Q: A leucine on a loop of scarab beetle lysozyme offers a partner both a greasy side chain and a backbone to hydrogen-bond with. That lysozyme is the target, and the binder is a 71-residue minibinder.

Target: MRSSVLLQLFVIFSLKLYQIYGIYVSNLNSACYQCLCVAASGCDLEAGCDTGFCGPYKISKSYFIDATKDTPLEGKQEFESCTNDLKCAKKLVTNYMARYGQDCNDDGVTDCLDFGMISYNGGPDCRHSLNKTDYSLLYGNRLIGCTGHASL

Starting binder: QPKREMTEQERAMYAWFKRASKELDRRYDKRSKELKAAGQLEQLKRLKANYEELMADADAPLGYFNPNFFQ

How do they meet?

A: The binder's second helix covers that leucine, target Leu45, along with Leu86, while its first helix crosses target Val38 and Cys146. Every complex here is a computer model, and every outcome a prediction drawn from it. Each step mutates the template, the best design so far.

Q: What does M13E do?

A: Binder Met13 rests against target Thr147. With the mutation, the design ranks worse. Glu13 finds no steady partner, the binder shifts, and its Gln9 lets go of target Thr147 and Gly148. In this template, methionine may help seat the first helix.

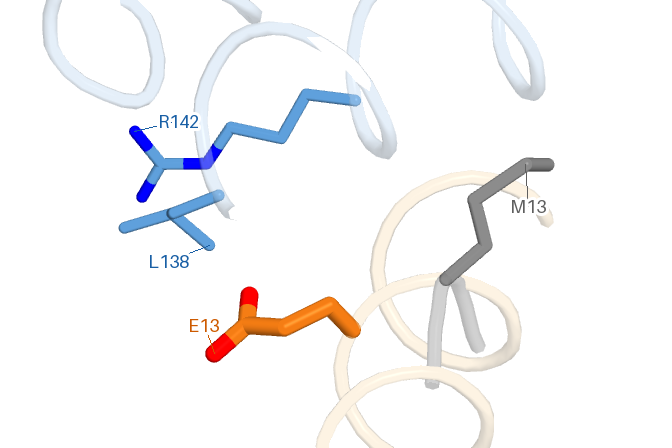
M13E near target Leu138 and Arg142, with the old binder laid onto the new pose, the old side chain gray, the new orange and target residues blue. In every panel, a dashed line is a polar contact in that particular model; the text goes by what most predictions agree on, which may be fewer bonds.

Q: And N50F/L62M/F69Y?

A: Binder Asn50 hydrogen-bonds to the backbone of target Leu45, Asn84 and Leu86. Binder Leu62 has no steady contact, and Phe69 touches target Asn27. Predicted affinity decreases sharply, and no reliable pose emerges. Phenylalanine cannot make asparagine's side-chain bonds, a plausible but unisolated cause.

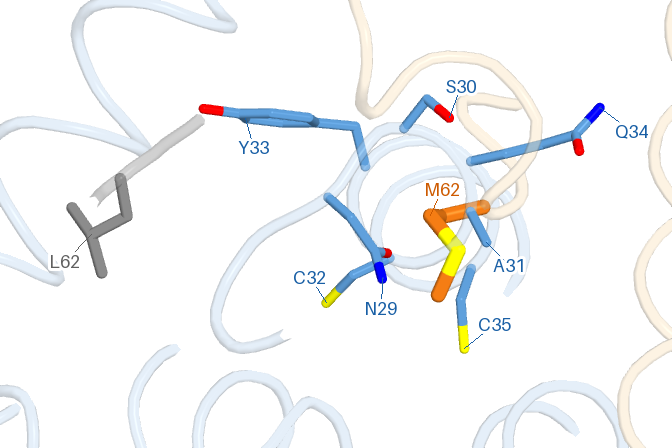
L62M, overlaid on the earlier pose, beside target Asn29 through Cys35.

Q: What about W16F alone?

A: Binder Trp16 lies on target Val38, Gly145 and Cys146. The variant outperforms the start in silico and becomes the template. Phe16 keeps those partners and adds target Arg142, while a shift lets binder Gln43 bond to target Glu46. The smaller ring may let both helices settle more comfortably.

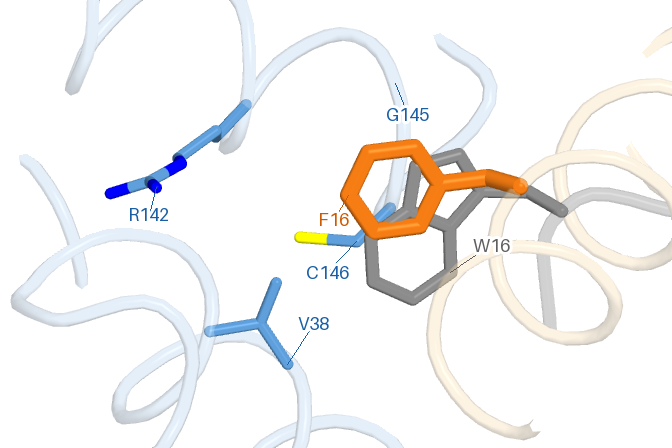
W16F among target Val38, Arg142, Gly145 and Cys146.

Q: How does E53D/D57Q/P61I fare?

A: Binder Glu53 forms a salt bridge with target Lys90, Asp57 grazes target Ser30, and Pro61 meets target Ala31 and Gln34. This step is far inferior by the score. Its placement is uncertain, but shortening one acid and neutralizing another could weaken the attraction to that lysine.

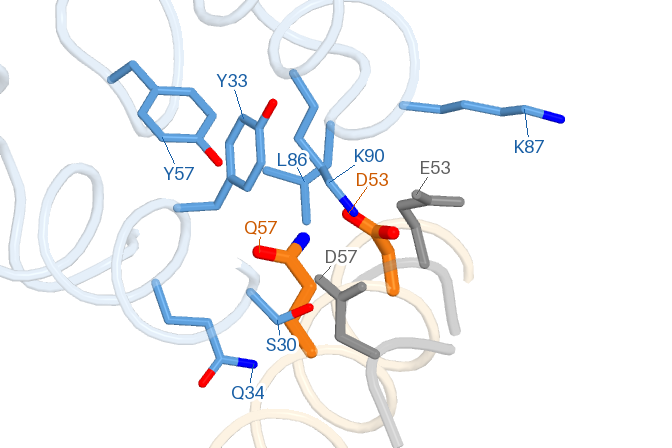
E53D/D57Q, overlaid on the earlier pose, near target Ser30, Gln34 and Lys90.

Q: What happens with L24S/L62T/F69Q?

A: In the template, Leu24 touches target Cys43, the backbone of Leu62 bonds to target Gln34, and Phe69 meets target Ala31. Predicted affinity is about unchanged, so the template stays. Binder Ser24 and Gln69 lose contact, while Thr62 rests on target Ser30. The old hydrophobic contacts seem dispensable.

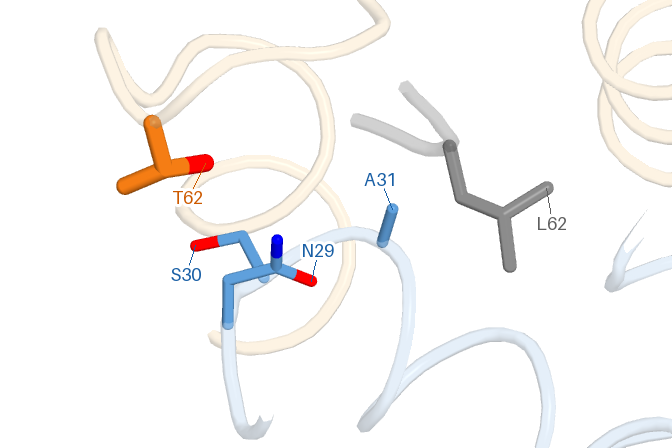
L62T near target Asn29, Ser30 and Ala31, with the old binder laid onto the new pose.

Q: And F17H/A58S/P61T?

A: Binder Phe17 sits against target Gln34, Cys35 and Cys146, Ala58 has no steady partner, and Pro61 touches target Ala31 and Gln34. The variant is expected to be a stronger binder and is carried forward. His17 bonds to the backbone of target Cys146, Thr61 to target Gln34 and the Ala31 backbone, and the backbone of Ser58 to target Gln34. Satisfying these polar groups probably helps, though no single mutation can take the credit.

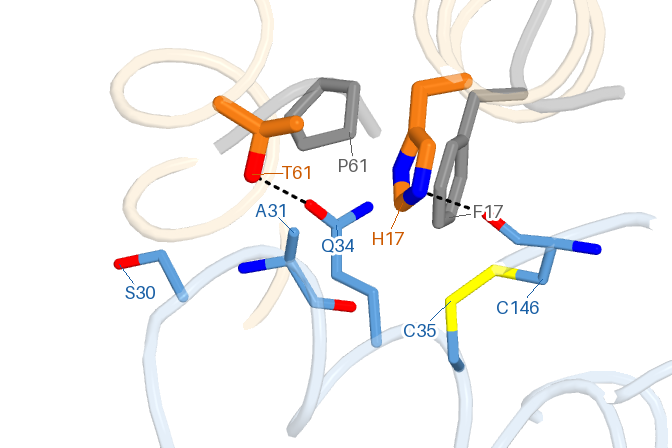
F17H/P61T with target Ala31, Gln34 and Cys146.

Q: What comes of M13E/A49K/A60E?

A: Binder Met13 still touches target Thr147, Ala49 is unengaged, and Ala60 brushes target Ser30. The design ranks far worse. Lys49 pairs with target Asp85, but the binder moves, Glu13 leaves target Thr147, and bonds to target Ser30 and Gln34 disappear. The new salt bridge apparently cannot offset the displacement.

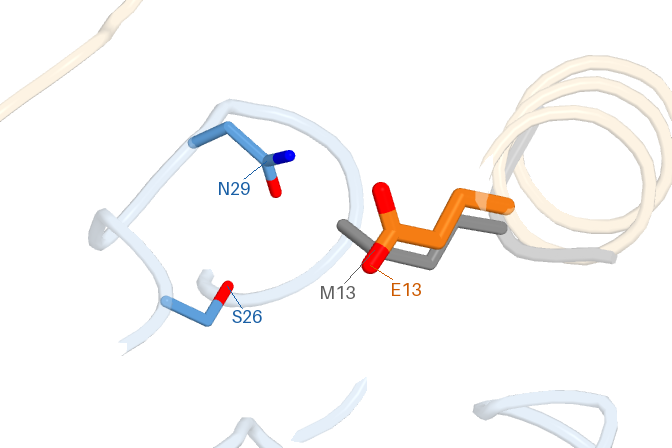
M13E near target Ser26 and Asn29, with the old binder laid onto the new pose.

Q: And A60E by itself?

A: Binder Ala60 only skims target Ser30. The variant ranks about level and is not kept. Glu60 leans on that serine, and its harmlessness suggests the previous loss involves the other mutations.

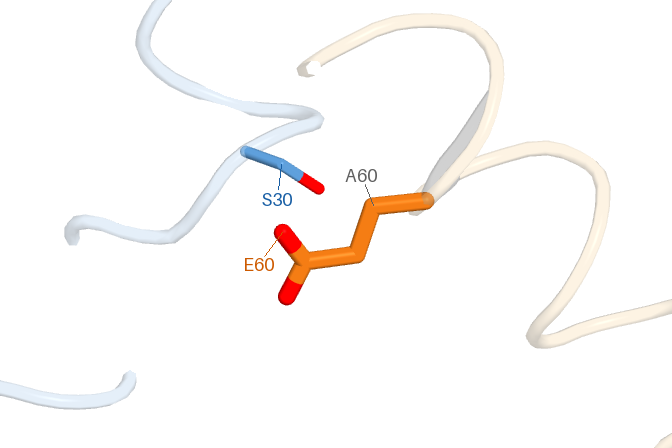
A60E beside target Ser30.

Q: What does Q9R/F16R/D57E do?

A: Binder Gln9 bonds to target Thr147 and His149, Phe16 covers target Val38, and Asp57 engages target Ser30 and Lys90. Predicted affinity decreases. In a shifted pose, Arg9 forms salt bridges with target Asp107 and Asp111, but Arg16 leaves target Val38 and Glu57 misses target Lys90. The new charges may draw the binder from a better seat.

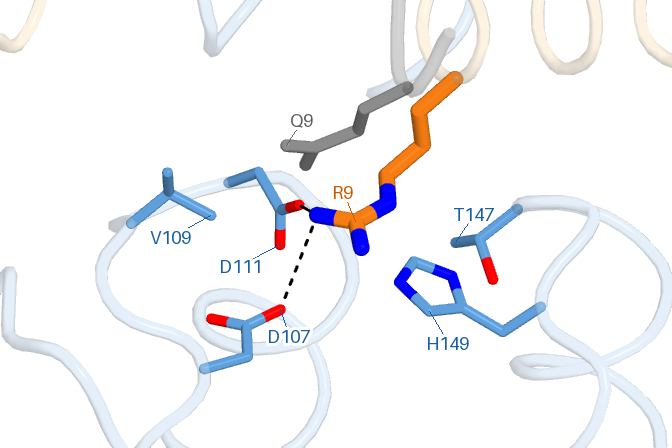
Q9R near target Asp107, Asp111 and His149, with the old binder laid onto the new pose.

Q: How about F16M/L35M/N50H?

A: Binder Phe16 occupies the target's Val38 patch, Leu35 grazes target Glu46, and Asn50 holds the target backbone. The variant underperforms badly in silico, with no dependable pose. Histidine may not reproduce asparagine's bonding geometry, though losing the aromatic ring could also matter.

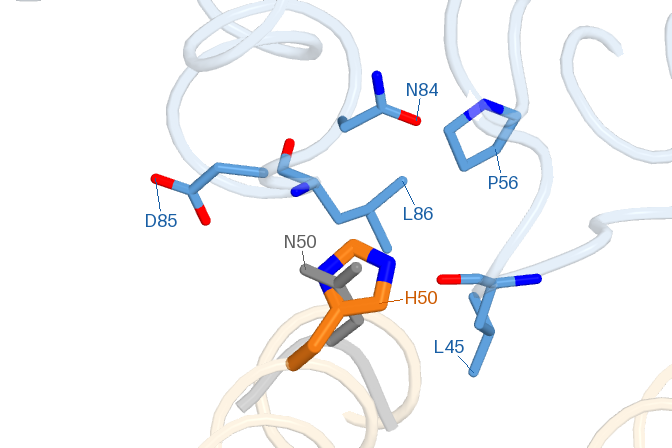
N50H, overlaid on the earlier pose, near target Leu45, Asn84 and Leu86.

Q: And M13E/A20L/P67E?

A: Binder Met13 lies on target Thr147, while its Ala20 and Pro67 make no lasting contact. This design is superior by the score and becomes the template. Leu20 reaches target Gln34 and Val38, Glu13 now stays on target Thr147, and binder Glu67 remains free. Leucine plausibly fills a gap and makes the glutamate tolerable, but its effect is not isolated.

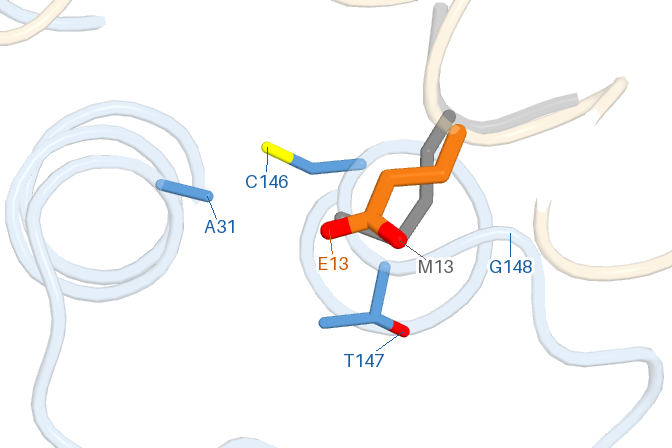
M13E with target Ala31, Cys146, Thr147 and Gly148.

Q: What follows from Q9F/R27M/E53W?

A: Binder Gln9 and Arg27 bond to the backbone of target Thr147 and Gly42, respectively, and Glu53 pairs with target Lys90. A much weaker binder is expected. Trp53 keeps the packing without the salt bridge, Met27 moves to target Leu45, and Phe9 scarcely reaches target Asn29. The binder shifts, perhaps because those polar links set its alignment.

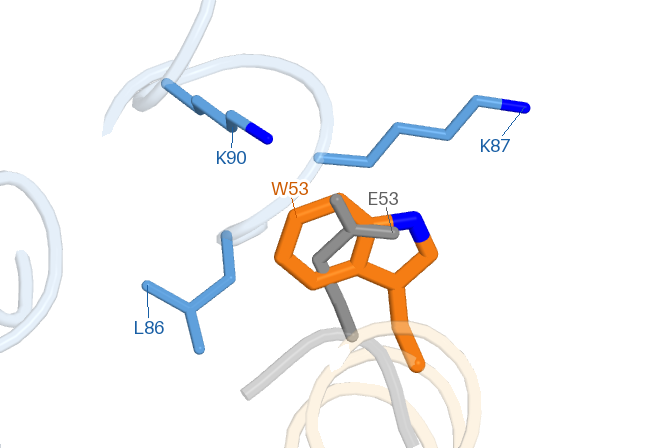
E53W against target Leu86, Lys87 and Lys90.

Q: What about F16Y/D57E/S58A?

A: Binder Phe16 touches target Val38, Gly145 and Cys146, Asp57 links target Ser30 and Lys90, and Ser58 now just brushes target Gln34. The result is roughly a tie in silico, and the template stands. Tyr16 loses the valine, Glu57 keeps the salt bridge and bonds to target Gln34, and binder Ala58 stays marginal. These conservative swaps appear tolerated together.

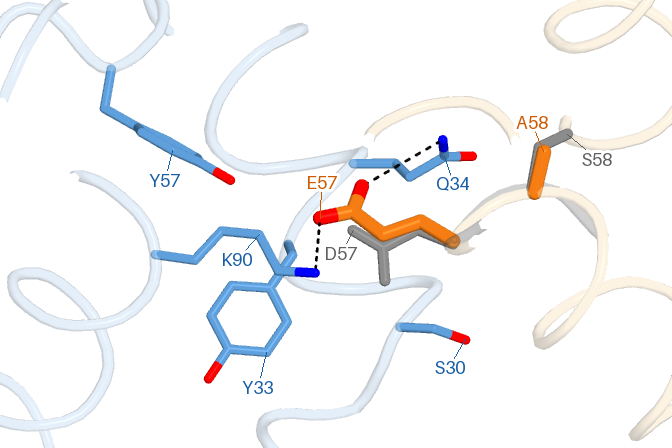
D57E/S58A near target Ser30, Gln34 and Lys90.

Q: And A12R/Q43K/T61V?

A: Binder Ala12 touches target Gly148, Gln43 bonds to target Glu46, and Thr61 to the backbone of target Ala31. Predicted affinity holds about steady, so nothing is carried forward. Arg12 gains a bond to the backbone of target Gly148, binder Lys43 disengages, and Val61 rests on target Ser30 and Ala31. Gains and losses may cancel.

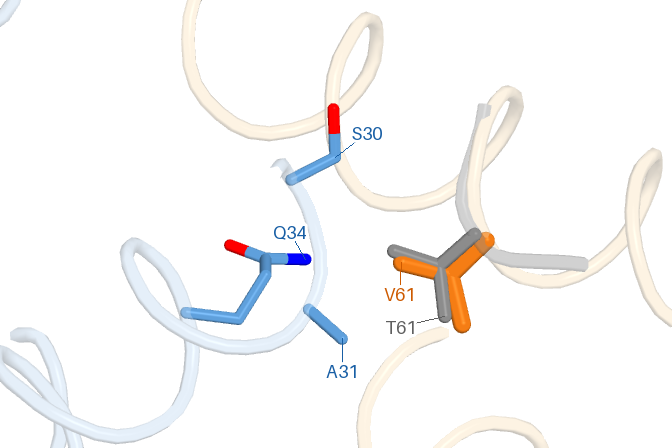
T61V beside target Ser30, Ala31 and Gln34.

Q: How does F16Y/R27H/Y51N do?

A: Binder Phe16 covers target Val38, Arg27 bonds to target Gly42, and Tyr51 lightly touches target Leu45. It ranks far worse, leaving no trustworthy contacts to explain why. Since F16Y is tolerated in another combination, suspicion falls on R27H or Y51N.

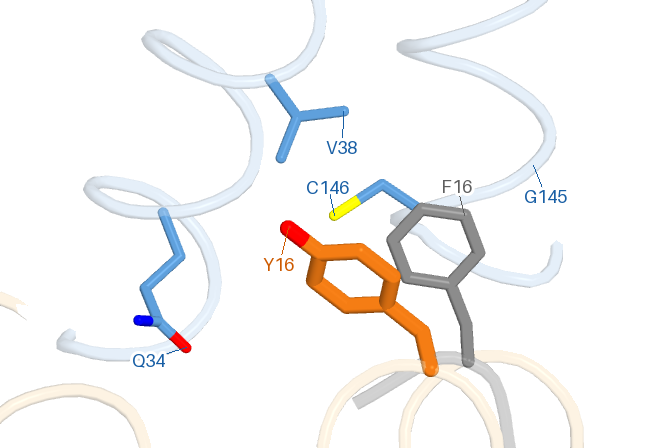
F16Y, overlaid on the earlier pose, near target Val38, Gly145 and Cys146.

Q: What happens with N50S/E53I/D57N?

A: Binder Asn50 bonds to the target backbone, while Glu53 and Asp57 both pair with target Lys90. Predicted affinity decreases greatly. The pose moves, and Ser50, Ile53 and Asn57 merely touch target Leu45, Leu86 and Ser30, respectively. Serine is probably too short to span the backbone groups, and neither neutral replacement for the acids can form a salt bridge.

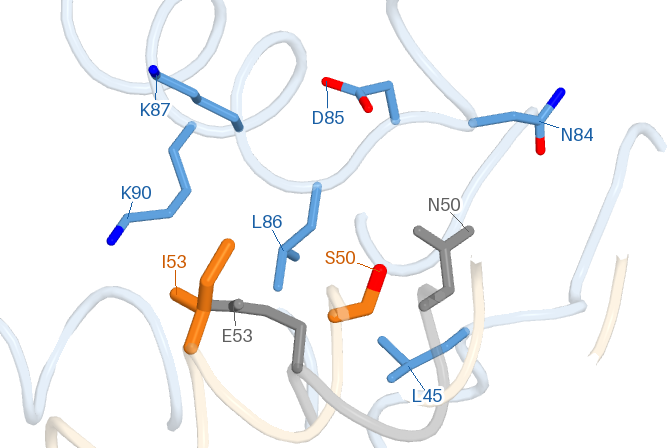
N50S/E53I with target Leu45, Asn84, Leu86 and Lys90.

Q: And R27M/R31T/T61F?

A: Binder Arg27 bonds to target Gly42, Arg31 pairs with target Glu46, and Thr61 bonds to target Ala31. The variant is far inferior by the score and cannot be placed with confidence. Losing the arginines may release the target loop, or phenylalanine may crowd the target helix.

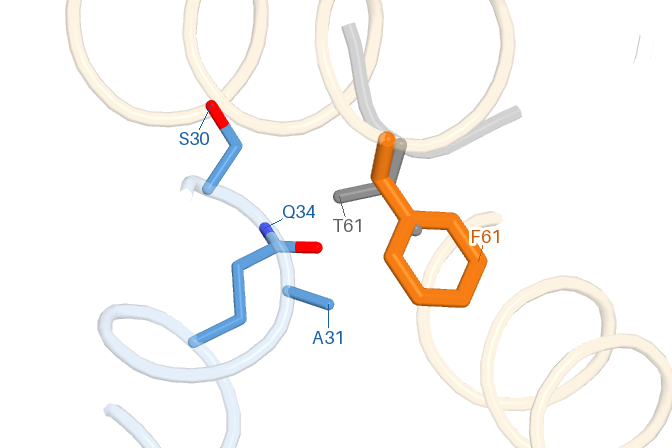
T61F, overlaid on the earlier pose, near target Ser30, Ala31 and Gln34.

Q: Which design is best overall?

A: The template carrying M13E/W16F/F17H/A20L/A58S/P61T/P67E. It ranks far better than the start, and its interface is confidently predicted.

Final binder: QPKREMTEQERAEYAFHKRLSKELDRRYDKRSKELKAAGQLEQLKRLKANYEELMADSDATLGYFNENFFQ

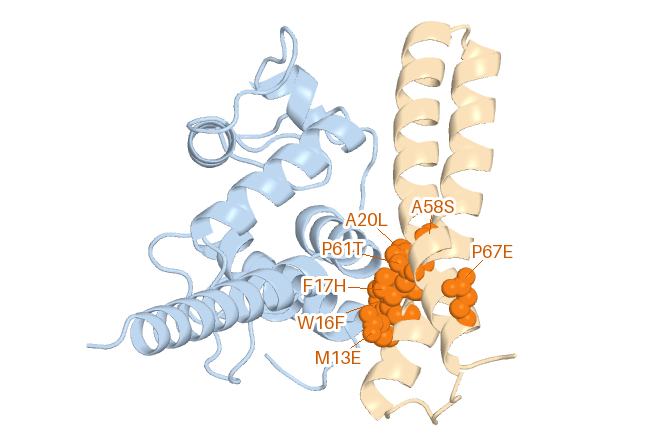
The final complex, with the target pale blue, the binder pale orange and side chains that differ from the start as orange spheres.

Q: So what does this target want from a binder?

A: On the binder's first helix, the predictions favor phenylalanine over tryptophan at 16, the only gain isolated to one mutation. They also favor combinations with leucine at 20, against target Gln34 and Val38, and histidine at 17, bonding to the backbone of target Cys146. Gln9 holds the backbone of target Thr147, and arginines at 27 and 31 reach target Gly42 and Glu46.

On the second helix, they favor asparagine at 50 for the target backbone, acids at 53 and 57 for target Lys90, and a small branched residue at 61 against target Ala31. Binder Leu47 and Leu54 cover target Leu45, though neither is varied.

They disfavor combinations that replace binder Asn50, Arg27 or Glu53, and new salt bridges that come at the cost of the established pose.